The target is a DUF3343 domain-containing protein from an Oscillospiraceae bacterium, possibly just one domain of it. Its binding site spans helices, strands and loops, mixing nonpolar patches with hydroxyl groups and positive charges.

Target sequence: MKYYIAVFSSITFANRIKKKLENSPGYITLMHTPMQLSEKGCSYSLRFKEDKLNSVIETAKMMNIKIVSIYTEDNNKYIKIQ

The starting design is a 73-residue minibinder: GDEDDYFEGFSPEQRAAIRRLDRIYDPWFRKLKRFLEENPNNEGGREQFRRRKRRFERKYDRAMRRVDEILDN

Folding the sequences together gives this model.
Amino acid sequence: MKYYIAVFSSITFANRIKKKLENSPGYITLMHTPMQLSEKGCSYSLRFKEDKLNSVIETAKMMNIKIVSIYTEDNNKYIKIQ
Amino acid sequence: GDEDDYFEGFSPEQRAAIRRLDRIYDPWFRKLKRFLEENPNNEGGREQFRRRKRRFERKYDRAMRRVDEILDN
Repeated sequence: MKYYIAVFSSITFANRIKKKLENSPGYITLMHTPMQLSEKGCSYSLRFKEDKLNSVIETAKMMNIKIVSIYTEDNNKYIKIQ
Repeated sequence: GDEDDYFEGFSPEQRAAIRRLDRIYDPWFRKLKRFLEENPNNEGGREQFRRRKRRFERKYDRAMRRVDEILDN
């Protein structure tokens, strides 16, 4: 099963986006950024499925929140897409 | 990249509010992660910790709504 990981520089940024989107159907959760993906100061991420990808990107844009990077996650394999 | 670029477009007041929330919640979230890593099969302790996590998240959500007011105005 394929997931997406959006990395943020602040737990507050990640959580603000999660709160805007969590009332819609679908999976979205706050997590620590996997160690493989960690950049300095960027320890928090949102994990979600493809049906939330556009919403996460658009909500971050509307709230002036920069996404550090976005990866696909498939069986603990990560591919950077943004 | 430059870490300060992630706060581009926020006023000094907005940056201070965001960082204040981060300072409150970063240590708690790290403590949660450590507890779960150290107690992978302790279901009783995990349930207790889940209740504490929910309580903390409600407090954080209230504080975040105040920050949203600063950010939206």

The binder's opening loop lies against target F13, N64 and K66. Its first helix runs past target S10, T12, H32 and Y44, and its second faces target N15, R16 and K19. All structures and outcomes here are computed, and none comes from a laboratory measurement. Each trial mutates the parent, meaning the best binder design so far, and mutations carry forward only when the variant ranks higher.

Trial 1. Binder F7, in the opening loop, rests against target F13. What does adding a hydroxyl through F7Y do?

Prediction: The mutation is neutral, and the parent stays. Tyrosine keeps the contact with target F13, which suggests that the hydroxyl adds little to what the ring supplies.

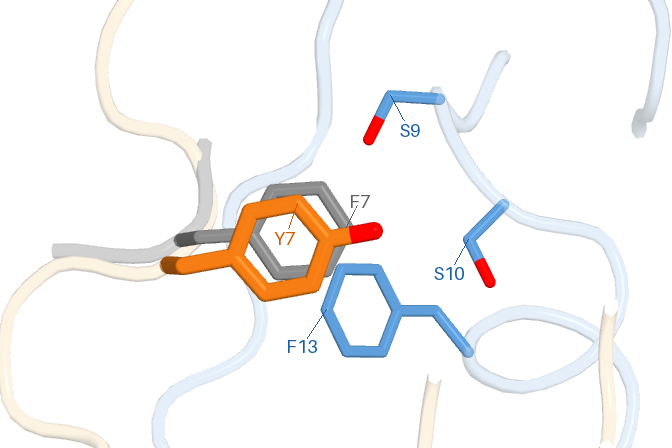
F7Y near target S9, S10 and F13, with the old side chain gray, the new one orange and target residues blue. In every panel, a dashed line is a polar contact in that particular model; the discussion ignores those that don't recur across predictions.

Trial 2. Binder L21 in the first helix grazes target T12. In the second helix, D61 forms a salt bridge with target K19, and D72 just reaches target R16. How do L21F, D61L and D72S fare together?

Prediction: The variant ranks far lower, with no reliable bound arrangement. A bulkier residue near target T12 and the removal of acids beside positive charges are both plausible causes, but their effects cannot be separated.

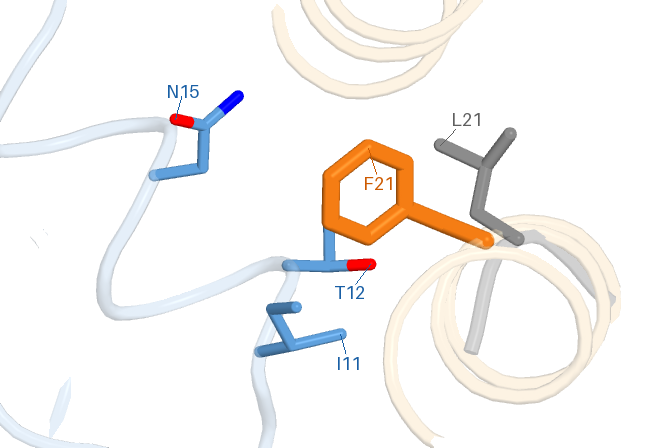
L21F, overlaid on the parent's pose, beside target I11, T12 and N15.

Trial 3. Binder K33, in the first helix, leans on target H32. Does reversing its charge with K33E matter?

Prediction: The ranking is about the same. Glutamate still lies against target H32, so this contact seems indifferent to the sign of the charge.

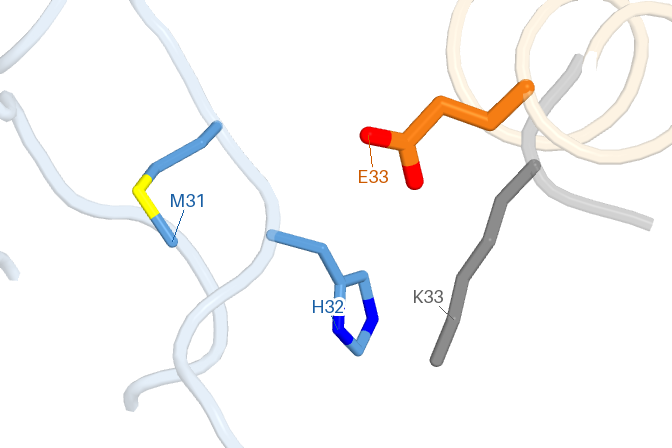
K33E with target M31 and H32.

Trial 4. Binder D68, in the second helix, makes a salt bridge with target R16. What follows when D68E lengthens the acid?

Prediction: This change is neutral. Glutamate only brushes target R16, suggesting that this particular bridge is dispensable.

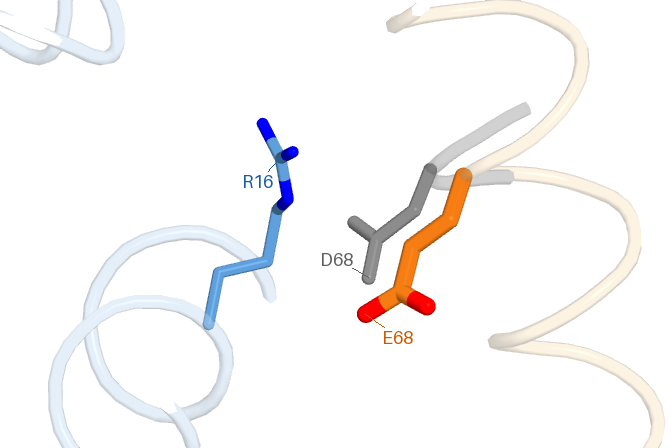
D68E and target R16.

Trial 5. In the binder's loop, Y6 touches target S9, K66 and V68, while F10 touches target F13 and N64. Binder D61 pairs with target K19. What comes of combining Y6W, F10T and D61E?

Prediction: The set is predicted to be strongly deleterious, and the binder cannot be placed with confidence. D61E preserves charge, so suspicion falls on the loop, where one ring grows and another disappears, though no mutation is tested alone.

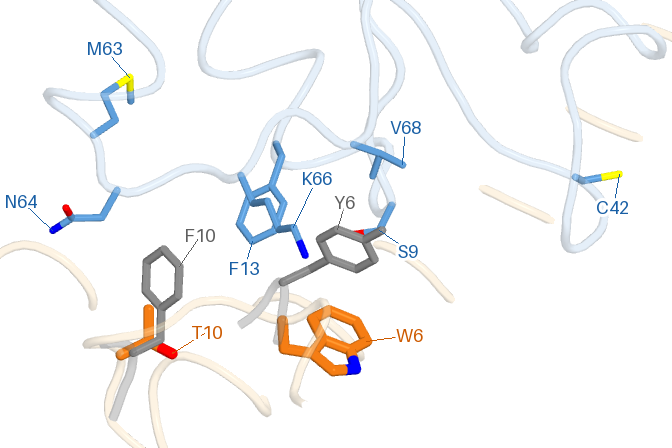
Y6W and F10T among target S9, F13, N64, K66 and V68.

Trial 6. Near the end of the second helix, binder L71 lies along target R16. How does the polar replacement L71Q compare?

Prediction: It ranks lower and yields no dependable complex. Arginine has a hydrocarbon stem beneath its charged tip, and leucine probably covers that stem better than glutamine can.

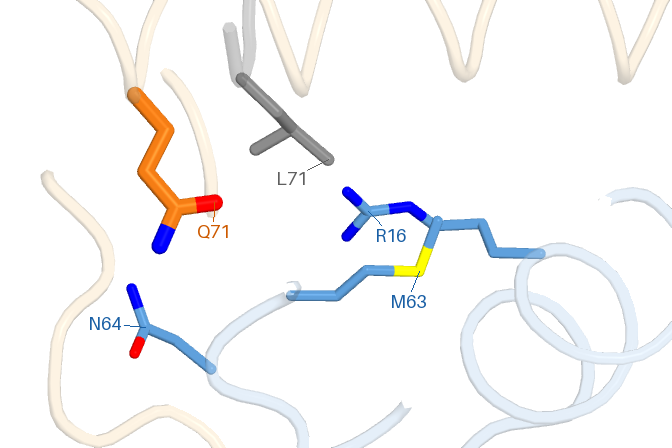
L71Q near target R16, M63 and N64.

Trial 7. In the first helix, binder D22 hydrogen bonds to target S10 and T12. Binder L21 skims target T12, and binder R30 skims target H32 and Y44. What is the effect of L21F, D22N and R30G?

Prediction: Together they are predicted to be deleterious, leaving the binder's position uncertain. Altered hydrogen bonding, crowding by the ring or glycine's tendency to loosen a helix could each contribute.

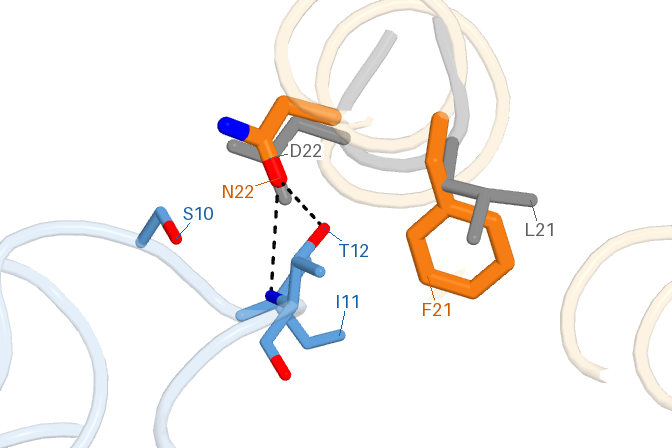
D22N and L21F beside target S10, I11 and T12.

Trial 8. Binder N41 sits in the loop between the helices, without lasting contact with the target. Does N41G change anything?

Prediction: The variant ranks level with the parent. Glycine also stays clear of the target. Elsewhere, packing is lost between binder D26 and target Y44 and between binder F29 and target I11, at no evident cost.

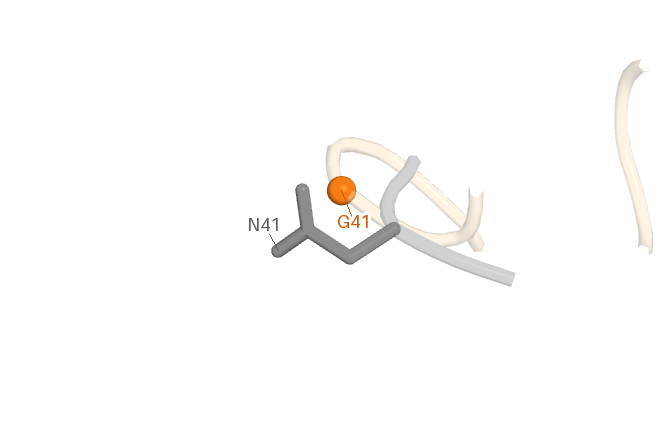
N41G, with no target residue near enough to draw.

Trial 9. Binder D22 nestles against target S10 and hydrogen bonds to target S10, T12 and the T12 backbone. What does D22N do by itself?

Prediction: The design ranks lower, and no convincing bound pose emerges. Asparagine is similar in size, but it removes the charge and swaps an acceptor oxygen for a donor group. The target's hydroxyls and backbone NH likely prefer a carboxylate. This mutation could also account for trial 7.

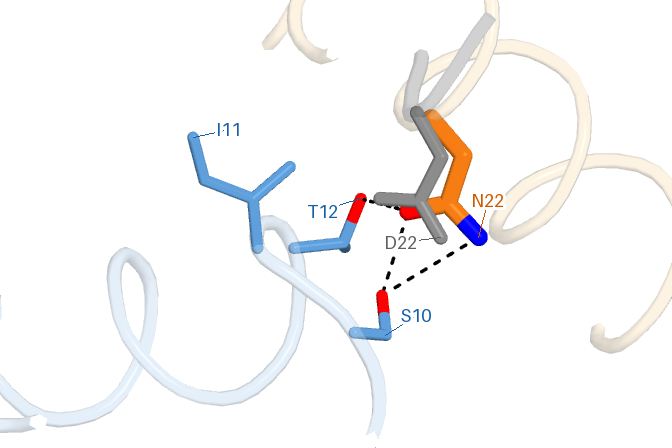
D22N with target S10, I11 and T12.

Trial 10. Binder K33 contacts target H32 without a hydrogen bond. How does K33R, which keeps the positive charge, fare?

Prediction: The effect is neutral. Arginine keeps the packing and adds a hydrogen bond to target H32, while binder D5 loses its backbone bond to target K66. An added hydrogen bond need not improve a design.

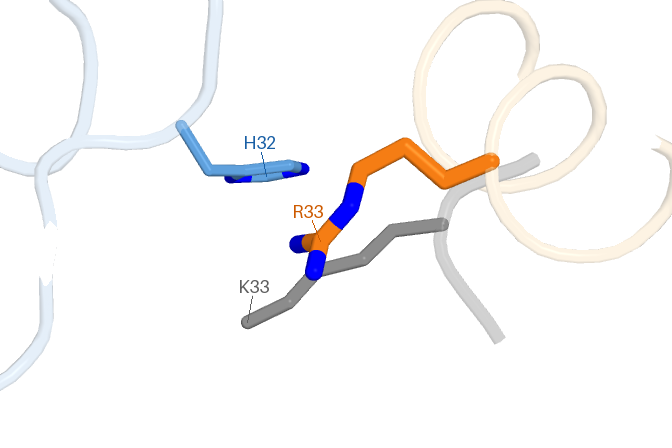
K33R next to target H32.

Trial 11. Binder loop residue E8 makes a backbone hydrogen bond to target N64 and a salt bridge with target K66. What happens with E8P?

Prediction: Proline is predicted to be deleterious, and the complex has no trustworthy geometry. It lacks both the charge and a backbone NH, and it restricts the loop's shape. Any of these might disturb the fit.

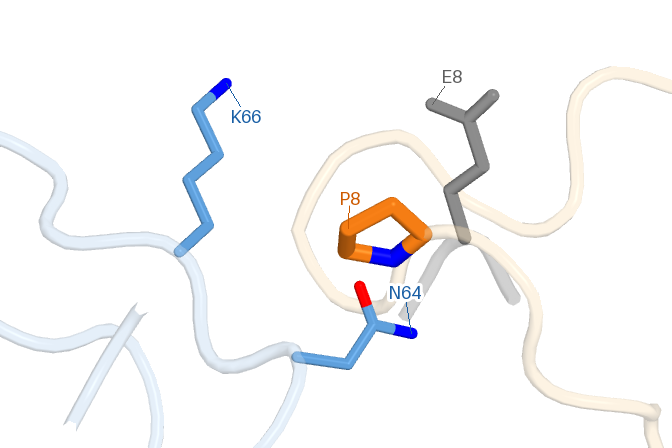
E8P near target N64 and K66.

Trial 12. The backbone of binder D5 hydrogen bonds to target K66, and binder F10 rests on target F13 and N64. Binder F49, in the second helix, has no persistent target contact. Where do D5P, F10Y and F49Y leave the design?

Prediction: It ranks higher and becomes the parent, with all three mutations kept. Binder Y10 still meets target F13 and now hydrogen bonds to the target's N64 backbone. Binder P5 hardly reaches target K66, and Y49 stays off the interface. Elsewhere, binder K53 bonds to the target's L30 backbone, and binder F56 and Y60 settle against target I11. The hydroxyl on Y10 is an appealing explanation, but the credit belongs to the set.

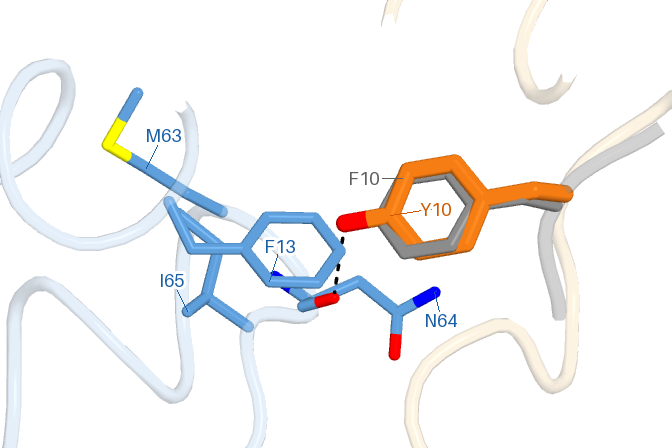
F10Y among target F13, M63, N64 and I65.

Trial 13. Binder Y60, in the second helix, touches target I11 and N15 and hydrogen bonds to the side chain and backbone of target T12. What does Y60I do?

Prediction: The mutation is predicted to be beneficial and is carried forward. Isoleucine keeps only the contact with target I11. However, binder L21 now presses on target T12, and binder D22 bonds to the target's I11 backbone. The smaller side chain may let the first helix seat better, outweighing the lost hydrogen bonds.

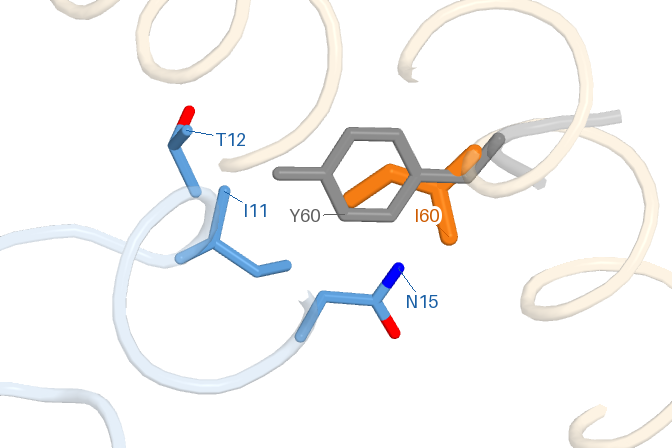
Y60I beside target I11, T12 and N15.

Trial 14. Binder D22 bonds to target S10 and the I11 backbone. Further along the first helix, F29 covers target L30, M31, H32 and Y44, while M64 in the second covers target T12, N15 and R16. How do D22A, F29W and M64W compare with the parent?

Prediction: They rank far lower, with no credible placement of the binder. Given trial 9, losing the carboxylate is a likely contributor, and the tryptophans may also crowd the interface.

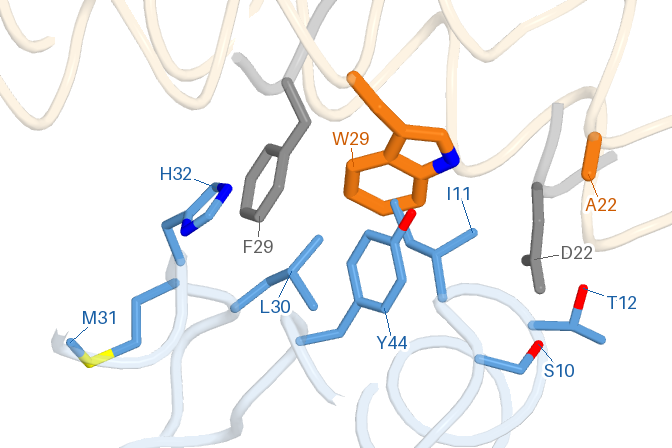
F29W and D22A, overlaid on the parent's pose, with target S10, I11, T12, H32 and Y44.

Trial 15. The ring of binder F29 spreads over the target's strand residues L30, M31, H32 and Y44. What is the result of F29I?

Prediction: The ranking is essentially unchanged, so phenylalanine stays. Isoleucine retains target H32 and Y44, and binder K33 picks up target M35. A smaller nonpolar side chain appears sufficient here.

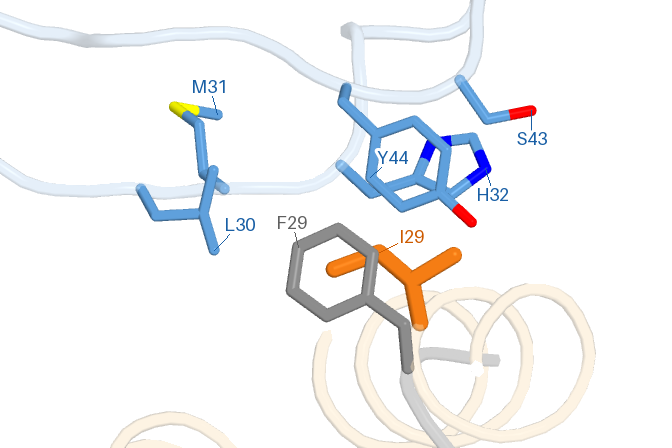
F29I near target L30, M31, H32 and Y44.

Trial 16. Binder F7 touches target F13, and binder K33 touches target H32. Binder D61 hydrogen bonds to target N15 and forms a salt bridge with target K19, but lies near the like charge of target E22. What do F7I, K33L and D61T bring?

Prediction: The combination is predicted to be deleterious. Binder I7 and L33 keep their partners, and P5 gains a backbone bond to target K66. Binder T61 lies against target K19 without the former polar links. Their loss, or that of the loop ring, may explain the drop.

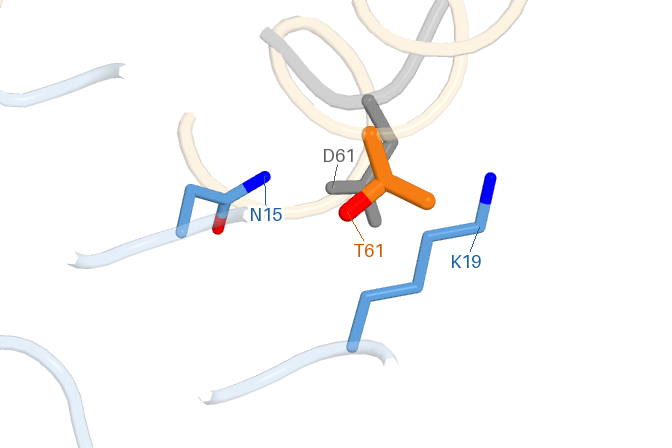
D61T with target N15 and K19.

Trial 17. Binder M64 lies across target T12, N15 and R16. How does the polar ring of M64H fare there?

Prediction: It is neutral, and methionine stays. Histidine keeps those contacts, reaches target K19 and hydrogen bonds to target N15. The cost of burying a polar group may offset these additions.

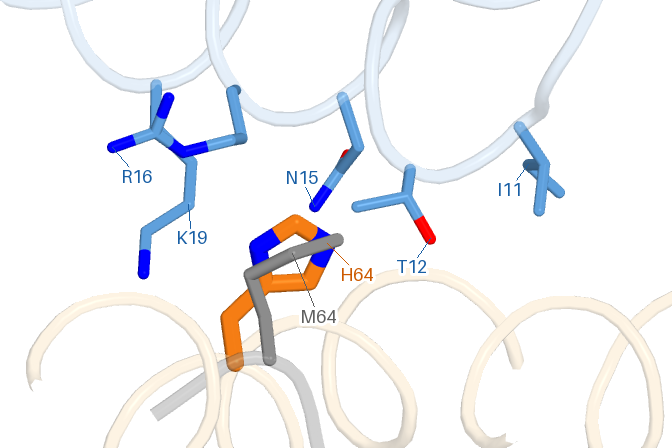
M64H among target T12, N15, R16 and K19.

Trial 18. Binder I18, in the first helix, sits against target T12 and F13. Does trimming one carbon with I18V matter?

Prediction: The variant ranks higher and takes over as the parent. Valine keeps both partners. Target K19 now forms its salt bridge with binder D68 in place of D61, and binder D22 loses its bond to the target's I11 backbone. A small repositioning is possible, but the contacts do not clearly explain the gain.

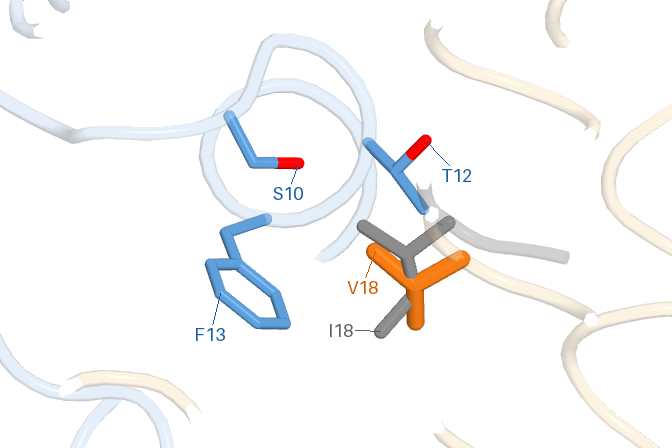
I18V beside target S10, T12 and F13.

Trial 19. Binder F29 contacts target I11, L30, M31, H32 and Y44, and its backbone bonds to that histidine. In the second helix, binder E57 and D72 form salt bridges with target K18 and R16, respectively. What follows from F29E, E57N and D72N?

Prediction: This variant ranks lower. Binder E29 touches and hydrogen bonds to target H32 alone, and neither asparagine holds a target contact. Binder Y25 gains target I11 and Y44, but binder K33 leaves target H32, and binder K53 loses its bonds to target T29 and L30. Placing a charge on a largely nonpolar patch and removing the salt bridges could both be responsible.

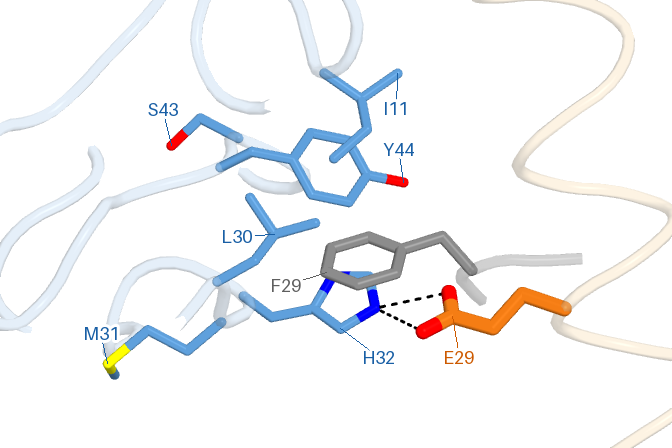
F29E near target I11, L30, M31, H32 and Y44.

The best design overall comes from trial 18. It carries D5P, F10Y, I18V, F49Y and Y60I, ranks far higher than the start and has a confidently predicted interface.

Final sequence: GDEDPYFEGYSPEQRAAVRRLDRIYDPWFRKLKRFLEENPNNEGGREQYRRRKRRFERKIDRAMRRVDEILDN

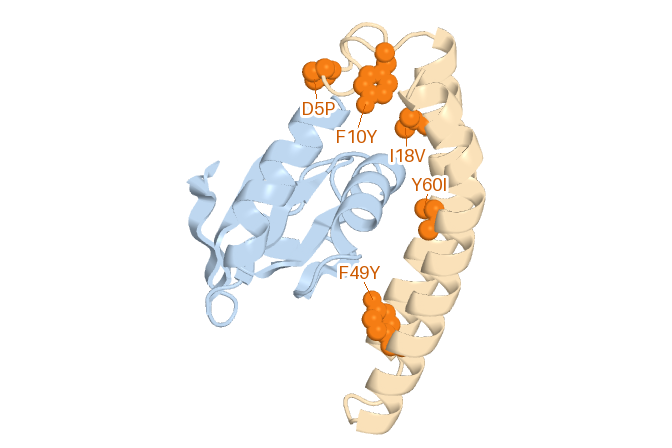
The final complex, with the target pale blue, the binder pale orange and side chains that differ from the start as orange spheres.

Against this target, the predictions favor an aspartate at binder position 22, facing target S10 and T12, with compact nonpolar residues nearby: valine at 18 against target T12 and F13, and isoleucine at 60 against target I11. In the binder's loop, they favor keeping Y6, F7 or Y7, E8 and Y10 along target F13, N64 and K66, although most evidence for the rings comes from combined mutations.

Along the binder's helices, phenylalanine or isoleucine at 29 suits the target's strands, methionine or histidine serves at 64, and leucine at 71 suits target R16. Acids on the second helix complement target R16, K18 and K19, though no single bridge is shown to be essential. Binder position 33 accepts either charge.

The predictions argue against D22N, E8P and L71Q, each deleterious alone. With less certainty about the individual cause, they also disfavor combinations that enlarge interface residues, remove loop rings, put a charge at binder position 29 or strip acids from the second helix.